# Fitting a minibinder to the helices of a TetR-family regulator

The chemical problem at this site is to cover a helical surface where leucines and small alanines lie right beside acidic and basic side chains. The target is a TetR-family bacterial regulatory protein from Pseudomonadota, and the binder is a three-helix miniprotein of 91 residues. All structures and binding outcomes here are computed, not measured.

Target sequence: MSTPPSDRPAARRAPRQERSQFTVDAIFEAVARILATQGESALTTNRIAELAGVSVGSLYQYFPSKDAILLAMLDRHCDQLMLGLDAMFAQALAEGWSAEQQARAYVRQYLQGFGGGPPEGRALARLSWKLDYRASMLVSVRGASERLALHLQRMARDNQLKDPSAAQLFVLTRAFMGAVRAASLEQSPLLDSGEFEEALVELCLAYLIPRPAAPGPHATPP

Starting binder: MNFFDDDFDPNDPRQVARVARPFRRFFISFIRRQARSAARQARRRPRRARLLLLYLFRLVKQYNKAYRRYRRTGNASQLLGFIRMFTSVFR

Co-folded model of the target and the binder:
């Protein structure tokens, strides 16, 4: 590997802003570690400050409450989920993925994002669903739903299927999210099961490949 | 495609650089391949090509934001988050 001349950050960056961002990252890492190893009941501002290597007073200067920390972590997580969906849809369009391939990738991205993936992500996702998310979670759900809707419409046209209706898109995206949310809040073992993943894929495919219209009342039987 | 060692320390700038540099090459190559695919599709499937370019634009915008922050301040948290989520698509 050649020596890249410009990949390393310059030593002359803004020290106060850099220091505060390292502190925020340490705080987030502390939360994730507590959730992964000790669980939600151990998550206190004293424990977060201790593990992050900061005073409680210093922690308070960054975040006024434990809930503020969790909401900031949720915002970062949602931004990352949207990037993952963008990458997945770009690849699907460029490589001509089948409807099944796209449904499986979408389900996996959503399960990792809103189901939480590894143990610390599970706890964070569940805590996030418990907080008042009308502003943050609605934006994230709407954004994911809009991206899915664009892809479903393109997939339908590319496979010579009818475009899903606005109602179908609304139902699919919210029913899918509702199932993941319920499994997370209930701490259901289904959240980790291949059976749940397959059921979500089946749900996506049912709307992506609509059934032929039923015969009308006067149609000749087959 | 895993850019992270099991004992990766995000607070070690040398380890961060060892992830950021090869990822940047991978990401630029990915964007170029996908843009070429959009160009090939443009005549026969213009709506599909336009949608692909929309997703690429969003990805590049977010990557550039995270990368510039890393270069300006040394704080790689957004860049590492981008790398982790982006590479999860390719597993």
């Amino acid at each position: 590997m050649s020596t890249p001349p410009s990949d390393r950050p310059a030593a002359r960056r803004a020290p106060r802003q850099e220091r505060s961002q390292f502190t925020v990252d340490a705080i987030f890492e502390a939360v994730a570690r507590i959730l992964a190893t000790q669980g939600e009941s151990a998550l206190t501002t004293n424990r977060i400050a201790e593990l992050a290597g900061v005073s409680v007073g210093s922690l308070y200067q960054y975040f006024p409450s434990k809930d503020a920390i969790l909401l900031a972590m949720l915002d970062r997580h949602c931004d990352q989920l949207m990037l993952g969906l963008d990458a997945m849809f770009a690849q699907a369009l460029a490589e001509g993925w089948s409807a099944e391939q796209q449904a499986r990738a979408y389900v996996r991205q959503y399960l990792q994002g809103f189901g939480g993936g590894p143990p610390e992500g599970r706890a964070l996702a569940r805590l996030s669903w418990k907080l008042d998310y009308r502003a943050s979670m609605l934006v994230s759900v709407r954004g994911a739903s809009e991206r899915l809707a664009l892809h479903l419409q393109r997939m339908a046209r590319d496979n010579q299927l009818k475009d899903p209706s606005a109602a179908q898109l609304f139902v699919l995206t919210r029913a899918f999210m509702g199932a993941v949310r319920a499994a997370s809040l209930e701490q259901s073992p289904l959240l980790d099961s291949g059976e749940f993943e397959e059921a979500l894929v089946e749900l996506c495919l049912a709307y992506l490949i609509p059934r032929p219209a039923a015969p009308g009342p006067h149609a000749t039987p087959p | 495609m895993n850019f992270f060692d099991d004992d990766f320390d995000p607070n070690d700038p040398r380890q961060v650089a060892r992830v950021a540099r090869p990822f940047r090459r991978f990401f630029i190559s990915f964007i170029r391949r996908q843009a070429r695919s959009a160009a090939r599709q443009a005549r026969r499937r213009p709506r599909r090509a336009r949608l692909l370019l929309l997703y690429l634009f969003r990805l590049v915008k977010q990557y550039n934001k995270a990368y510039r922050r890393y270069r300006r301040t040394g704080n790689a948290s957004q860049l590492l988050g981008f790398i982790r989520m982006f590479t999860s698509v390719f597993r």

## Round 1: R14Y+R58W

Adding R14Y+R58W to the binder should make binding much weaker. The binder's Arg14, on helix 1, has no lasting contact with the target, while its Arg58, on helix 2, rests against target Asp86 near the like charge of Arg147. The variant cannot be placed reliably. A bulky indole may suit that charged spot poorly, but either swap could be responsible, and the start remains the running best.

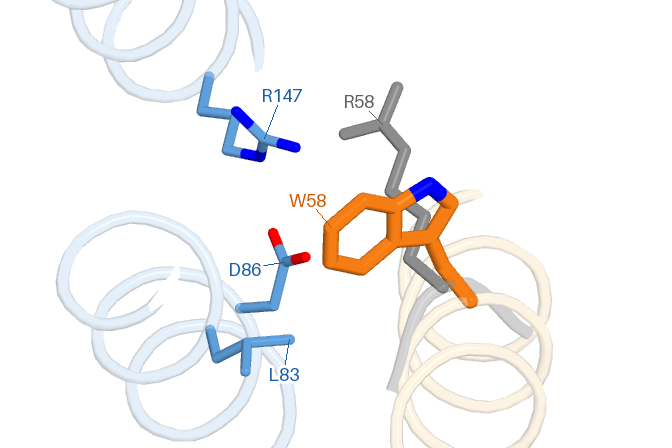
R58W overlaid on the earlier pose, with the old side chain gray, the new one orange, and target Leu83, Asp86 and Arg147 blue. Dashes in these pictures mark polar contacts in a single prediction; only those that persist from model to model count as bonds in the text.

## Round 2: L51M+Y55D

Judged against the running best, the L51M+Y55D variant's predicted hold is far looser. On binder helix 2, Leu51 meets target Leu93, Leu150 and Arg154. Its neighbour Tyr55 covers target Asp86, Phe89, Ala90 and Leu93 and hydrogen-bonds to the Arg147 backbone. No convincing complex emerges after the swaps. Trading a broad ring for a carboxylate beside Asp86 is the likelier culprit, though the methionine may contribute.

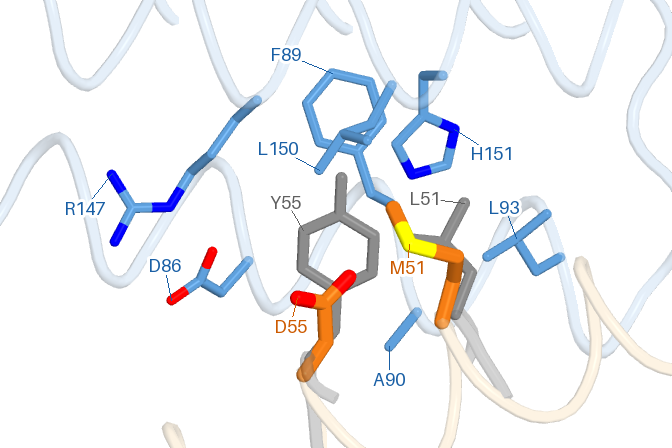
L51M+Y55D overlaid on the earlier pose, near target Asp86, Phe89, Leu93 and Leu150.

## Round 3: L59F

The L59F variant is predicted to lose affinity. The binder's Leu59, also on helix 2, sits against target Asp86 and Ala87, and with phenylalanine the binding geometry becomes uncertain. The space between the helices probably cannot take a rigid ring, so leucine stays.

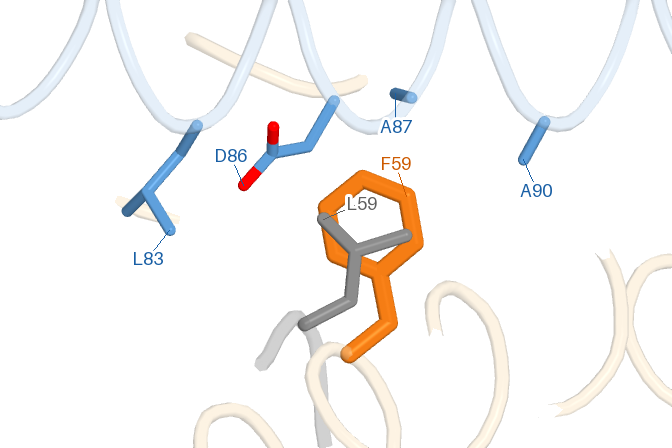
L59F beside target Leu83, Asp86, Ala87 and Ala90.

## Round 4: R47A+L52F

Grafting R47A+L52F onto the running best greatly loosens its modelled grip. On binder helix 2, Arg47 leans on target Arg154, with Arg157 also close, and Leu52 fits against target Ala90, Leu93 and Ala94. Alanine ought to relieve charge repulsion, yet the variant finds no dependable placement. Crowding by the ring or loss of the arginine's packing could each explain that.

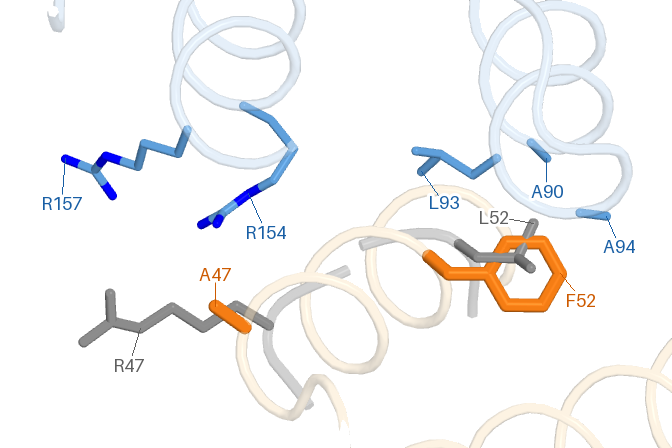
R47A+L52F with target Ala90, Leu93, Ala94, Arg154 and Arg157.

## Round 5: R58V+S88A

For R58V+S88A, the model expects binding to hold about level. The binder's Val58 only grazes target Leu83 and Asp86, and its Ala88, on helix 3, gives up serine's hydrogen bond to target Gln109. Neither original side chain seems essential, although new contacts with target Phe22 and Asp25 may compensate. The pair is not kept.

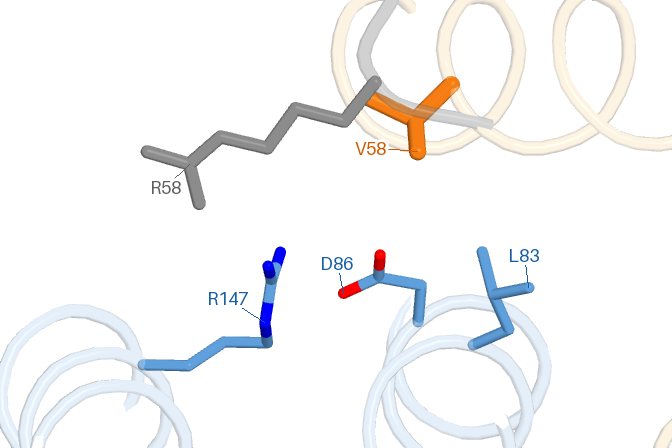
R58V near target Leu83, Asp86 and Arg147.

## Round 6: R21S+V89L

Adding R21S+V89L should make little difference to binding. Binder position 21, on helix 1, has no consistent partner before or after. On helix 3, Leu89 keeps valine's contacts with target Ala87 and Met88 and also reaches Gln109. There appears to be room for the extra carbon but little reward, so the start still leads.

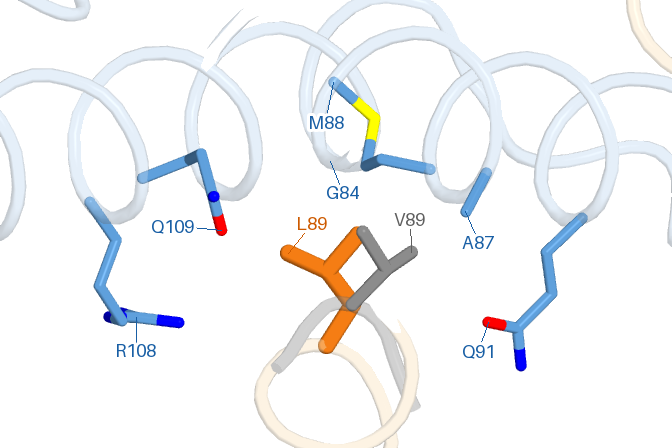
V89L among target Gly84, Ala87, Met88 and Gln109.

## Round 7: L56I+R69Y

Against the running best, the computed hold of L56I+R69Y is firmer. Both swaps lie on binder helix 2. Where Arg69 merely brushes target Gln21, tyrosine settles against it and hydrogen-bonds to target Asp25. The binder's Leu56 skims target Ala90, and isoleucine loses even that. The tyrosine offers a tempting explanation, but isoleucine could be adjusting the binder's own packing. Both are carried forward.

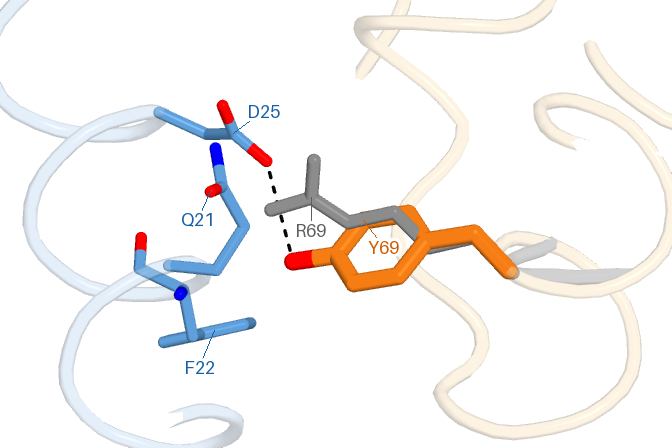
R69Y with target Gln21, Phe22 and Asp25, the old binder overlaid on the new pose.

## Round 8: S37K

The S37K variant is expected to lose a great deal of affinity. Ser37, on binder helix 1, tucks against target Ala94 and hydrogen-bonds to its backbone. With lysine there is no well-defined complex, presumably because so long a side chain cannot reproduce that close approach. Serine stays.

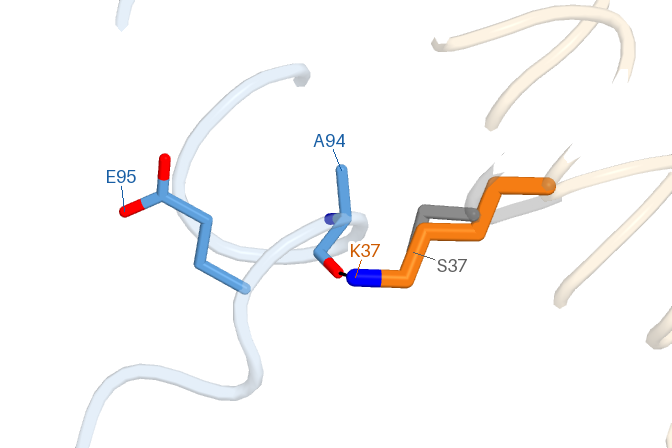
S37K beside target Ala94 and Glu95.

## Round 9: Q34I

Grafting Q34I onto the running best greatly improves its predicted grip. Gln34, on binder helix 1, makes only glancing contact with target Ala90, Gln91 and Ala94, whereas isoleucine packs against Ala90. The binder's Phe30 and Leu59 also pick up target Ala87 and Leu83, respectively, though its Leu52 leaves target Ala94. A branched hydrocarbon probably covers the alanine methyl better than an amide does. The swap is kept.

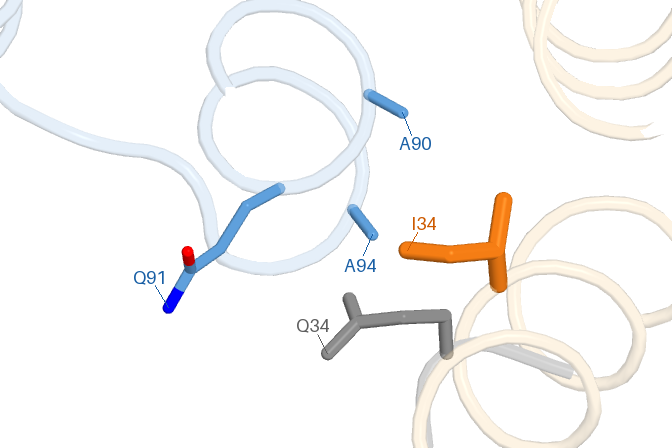
Q34I facing target Ala90, Gln91 and Ala94.

## Round 10: L59E+S77T

For L59E+S77T, binding is expected to fall sharply. The binder's Leu59 now touches target Leu83, Asp86 and Ala87, and its Ser77, on helix 3, hydrogen-bonds to target Asp25. The variant's position is too uncertain to read new contacts. Glutamate would put like charge beside Asp86, a plausible cause, but the threonine is not tested alone.

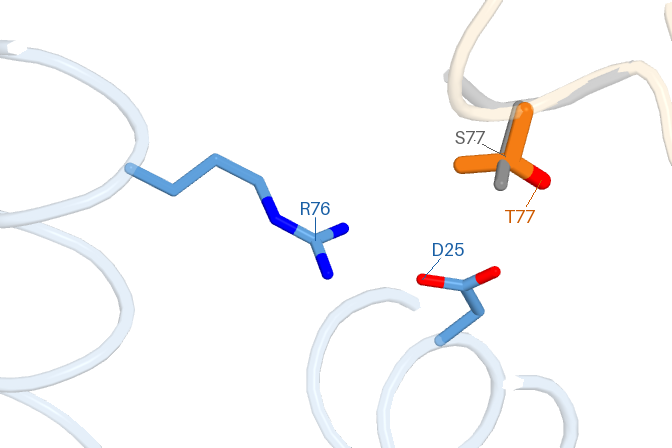
S77T overlaid on the earlier pose, near target Asp25 and Arg76.

## Round 11: L59D

Adding L59D should make binding far weaker. The binder's Asp59 still touches target Leu83 and even hydrogen-bonds to the Ala87 backbone, but it sits close to the target's Asp86 carboxylate. Binder Tyr55 also slips off Asp86, and binder Leu51 off target Leu93. Repulsion and the cost of burying a charge probably outweigh the contacts gained, and leucine is retained.

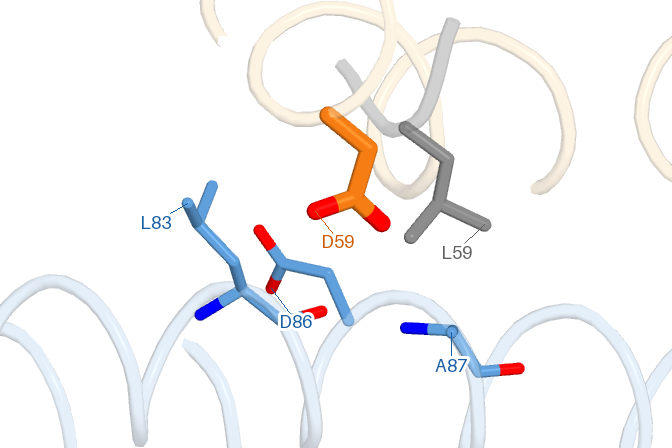
L59D with target Leu83, Asp86 and Ala87.

## Round 12: F82Q

Compared with the running best, F82Q has a firmer predicted hold. On binder helix 3, glutamine lies against target Leu83 just as phenylalanine does, so the local contact does not explain the gain. Elsewhere, binder Ser37 regains its hydrogen bond to target Ala94, while binder Arg47 and Arg58 settle onto target Arg154 and Asp86, suggesting a small reseating of the helices. F82Q joins the running best.

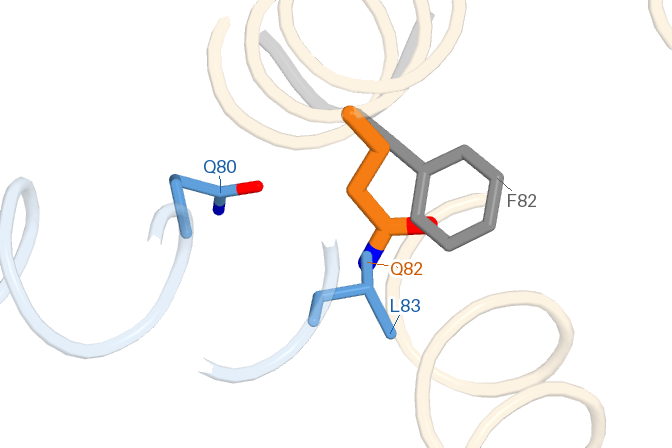
F82Q near target Gln80 and Leu83.

## Round 13: N11K+G81H

The N11K+G81H variant is predicted to lose affinity. Both original residues scarcely reach the target. Lys11, in a binder loop, forms a salt bridge with target Glu29 but also approaches Arg33. His81, on binder helix 3, contacts and hydrogen-bonds to target Gln80. Meanwhile, the binder's helix 2 arginines lose packing against target Arg154 and Asp86, which may cost more than the new bonds return. Neither swap is kept.

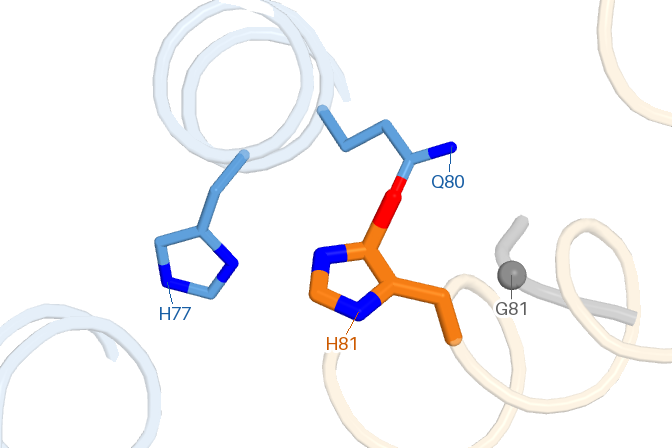
G81H beside target His77 and Gln80.

## Round 14: G81A

Grafting G81A onto the running best leaves its modelled grip about the same. The new methyl on binder helix 3 rests on target Gln80, which glycine hardly reaches, and other contacts are unchanged. So small a patch on a polar side chain probably adds little, and glycine stays.

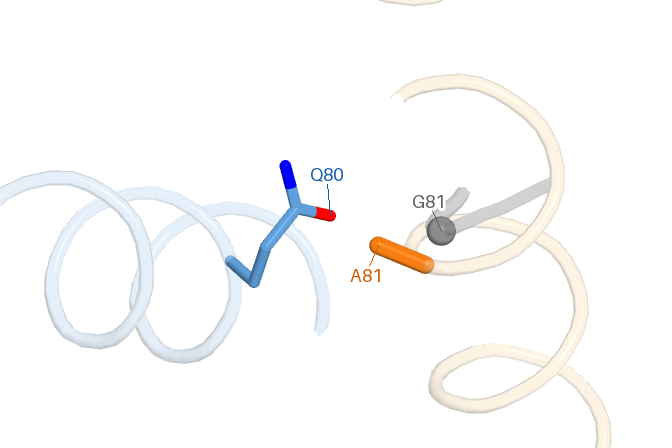
G81A beside target Gln80.

## Round 15: Y69L

For Y69L, the model expects binding to hold roughly steady. The binder's Tyr69 lies against target Glu18 and Gln21 and hydrogen-bonds to Asp25 and the Phe22 backbone, while leucine only brushes Gln21 and Asp25. The tyrosine's contacts thus look dispensable, and the gain in round 7 may owe more to Ile56 or to removing Arg69. With no advantage from leucine, tyrosine remains.

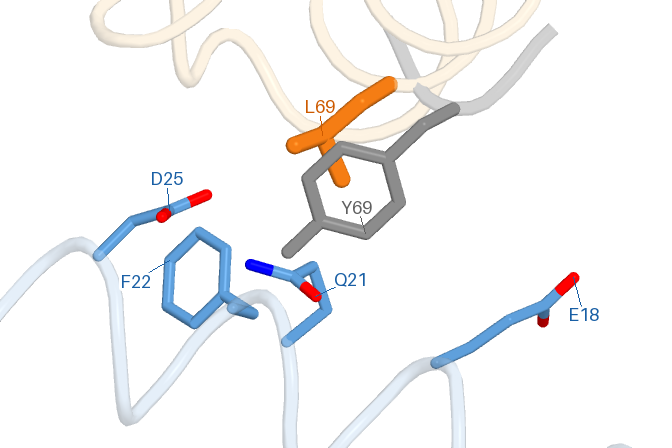
Y69L with target Glu18, Gln21, Phe22 and Asp25.

## The best design and what this target wants

The overall best carries Q34I+L56I+R69Y+F82Q. It is predicted to bind far better than the start, with a confidently modelled interface.

Final binder: MNFFDDDFDPNDPRQVARVARPFRRFFISFIRRIARSAARQARRRPRRARLLLLYIFRLVKQYNKAYRYYRRTGNASQLLGQIRMFTSVFR

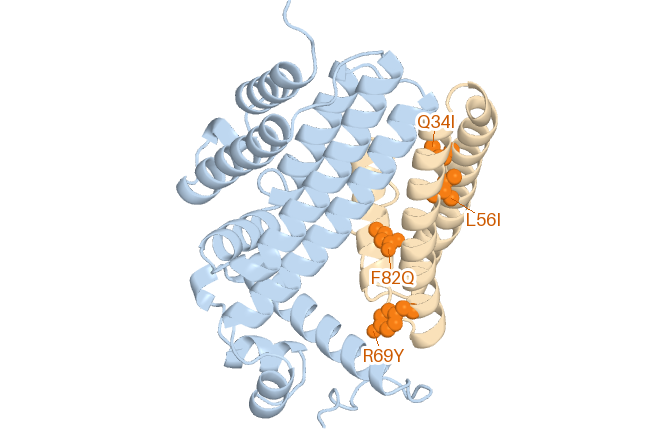
The final complex, with the target pale blue, the binder pale orange, and side chains that differ from the start as orange spheres.

The predictions favor closely fitted nonpolar cover along the target helix from Leu83 to Ala94. The binder supplies it with isoleucine at 34, leucines at 51, 52 and 59, and tyrosine at 55, supported by Phe30, Met85, Phe86, Val89 and Phe90. A small hydrogen-bonding residue suits binder position 37, and glutamine is preferred to phenylalanine at 82. At the margins, binder Arg48, Arg58 and Arg72 pair with target acids, and Ile56 with Tyr69 is favored as a pair, although positions 58, 69, 81, 88 and 89 each tolerate some change.

The predictions most clearly disfavor an acid or an aromatic ring at binder position 59 and lysine at 37. Aspartate at 55 and large rings at 52 or 58 are also suspect, though that evidence comes only from paired swaps.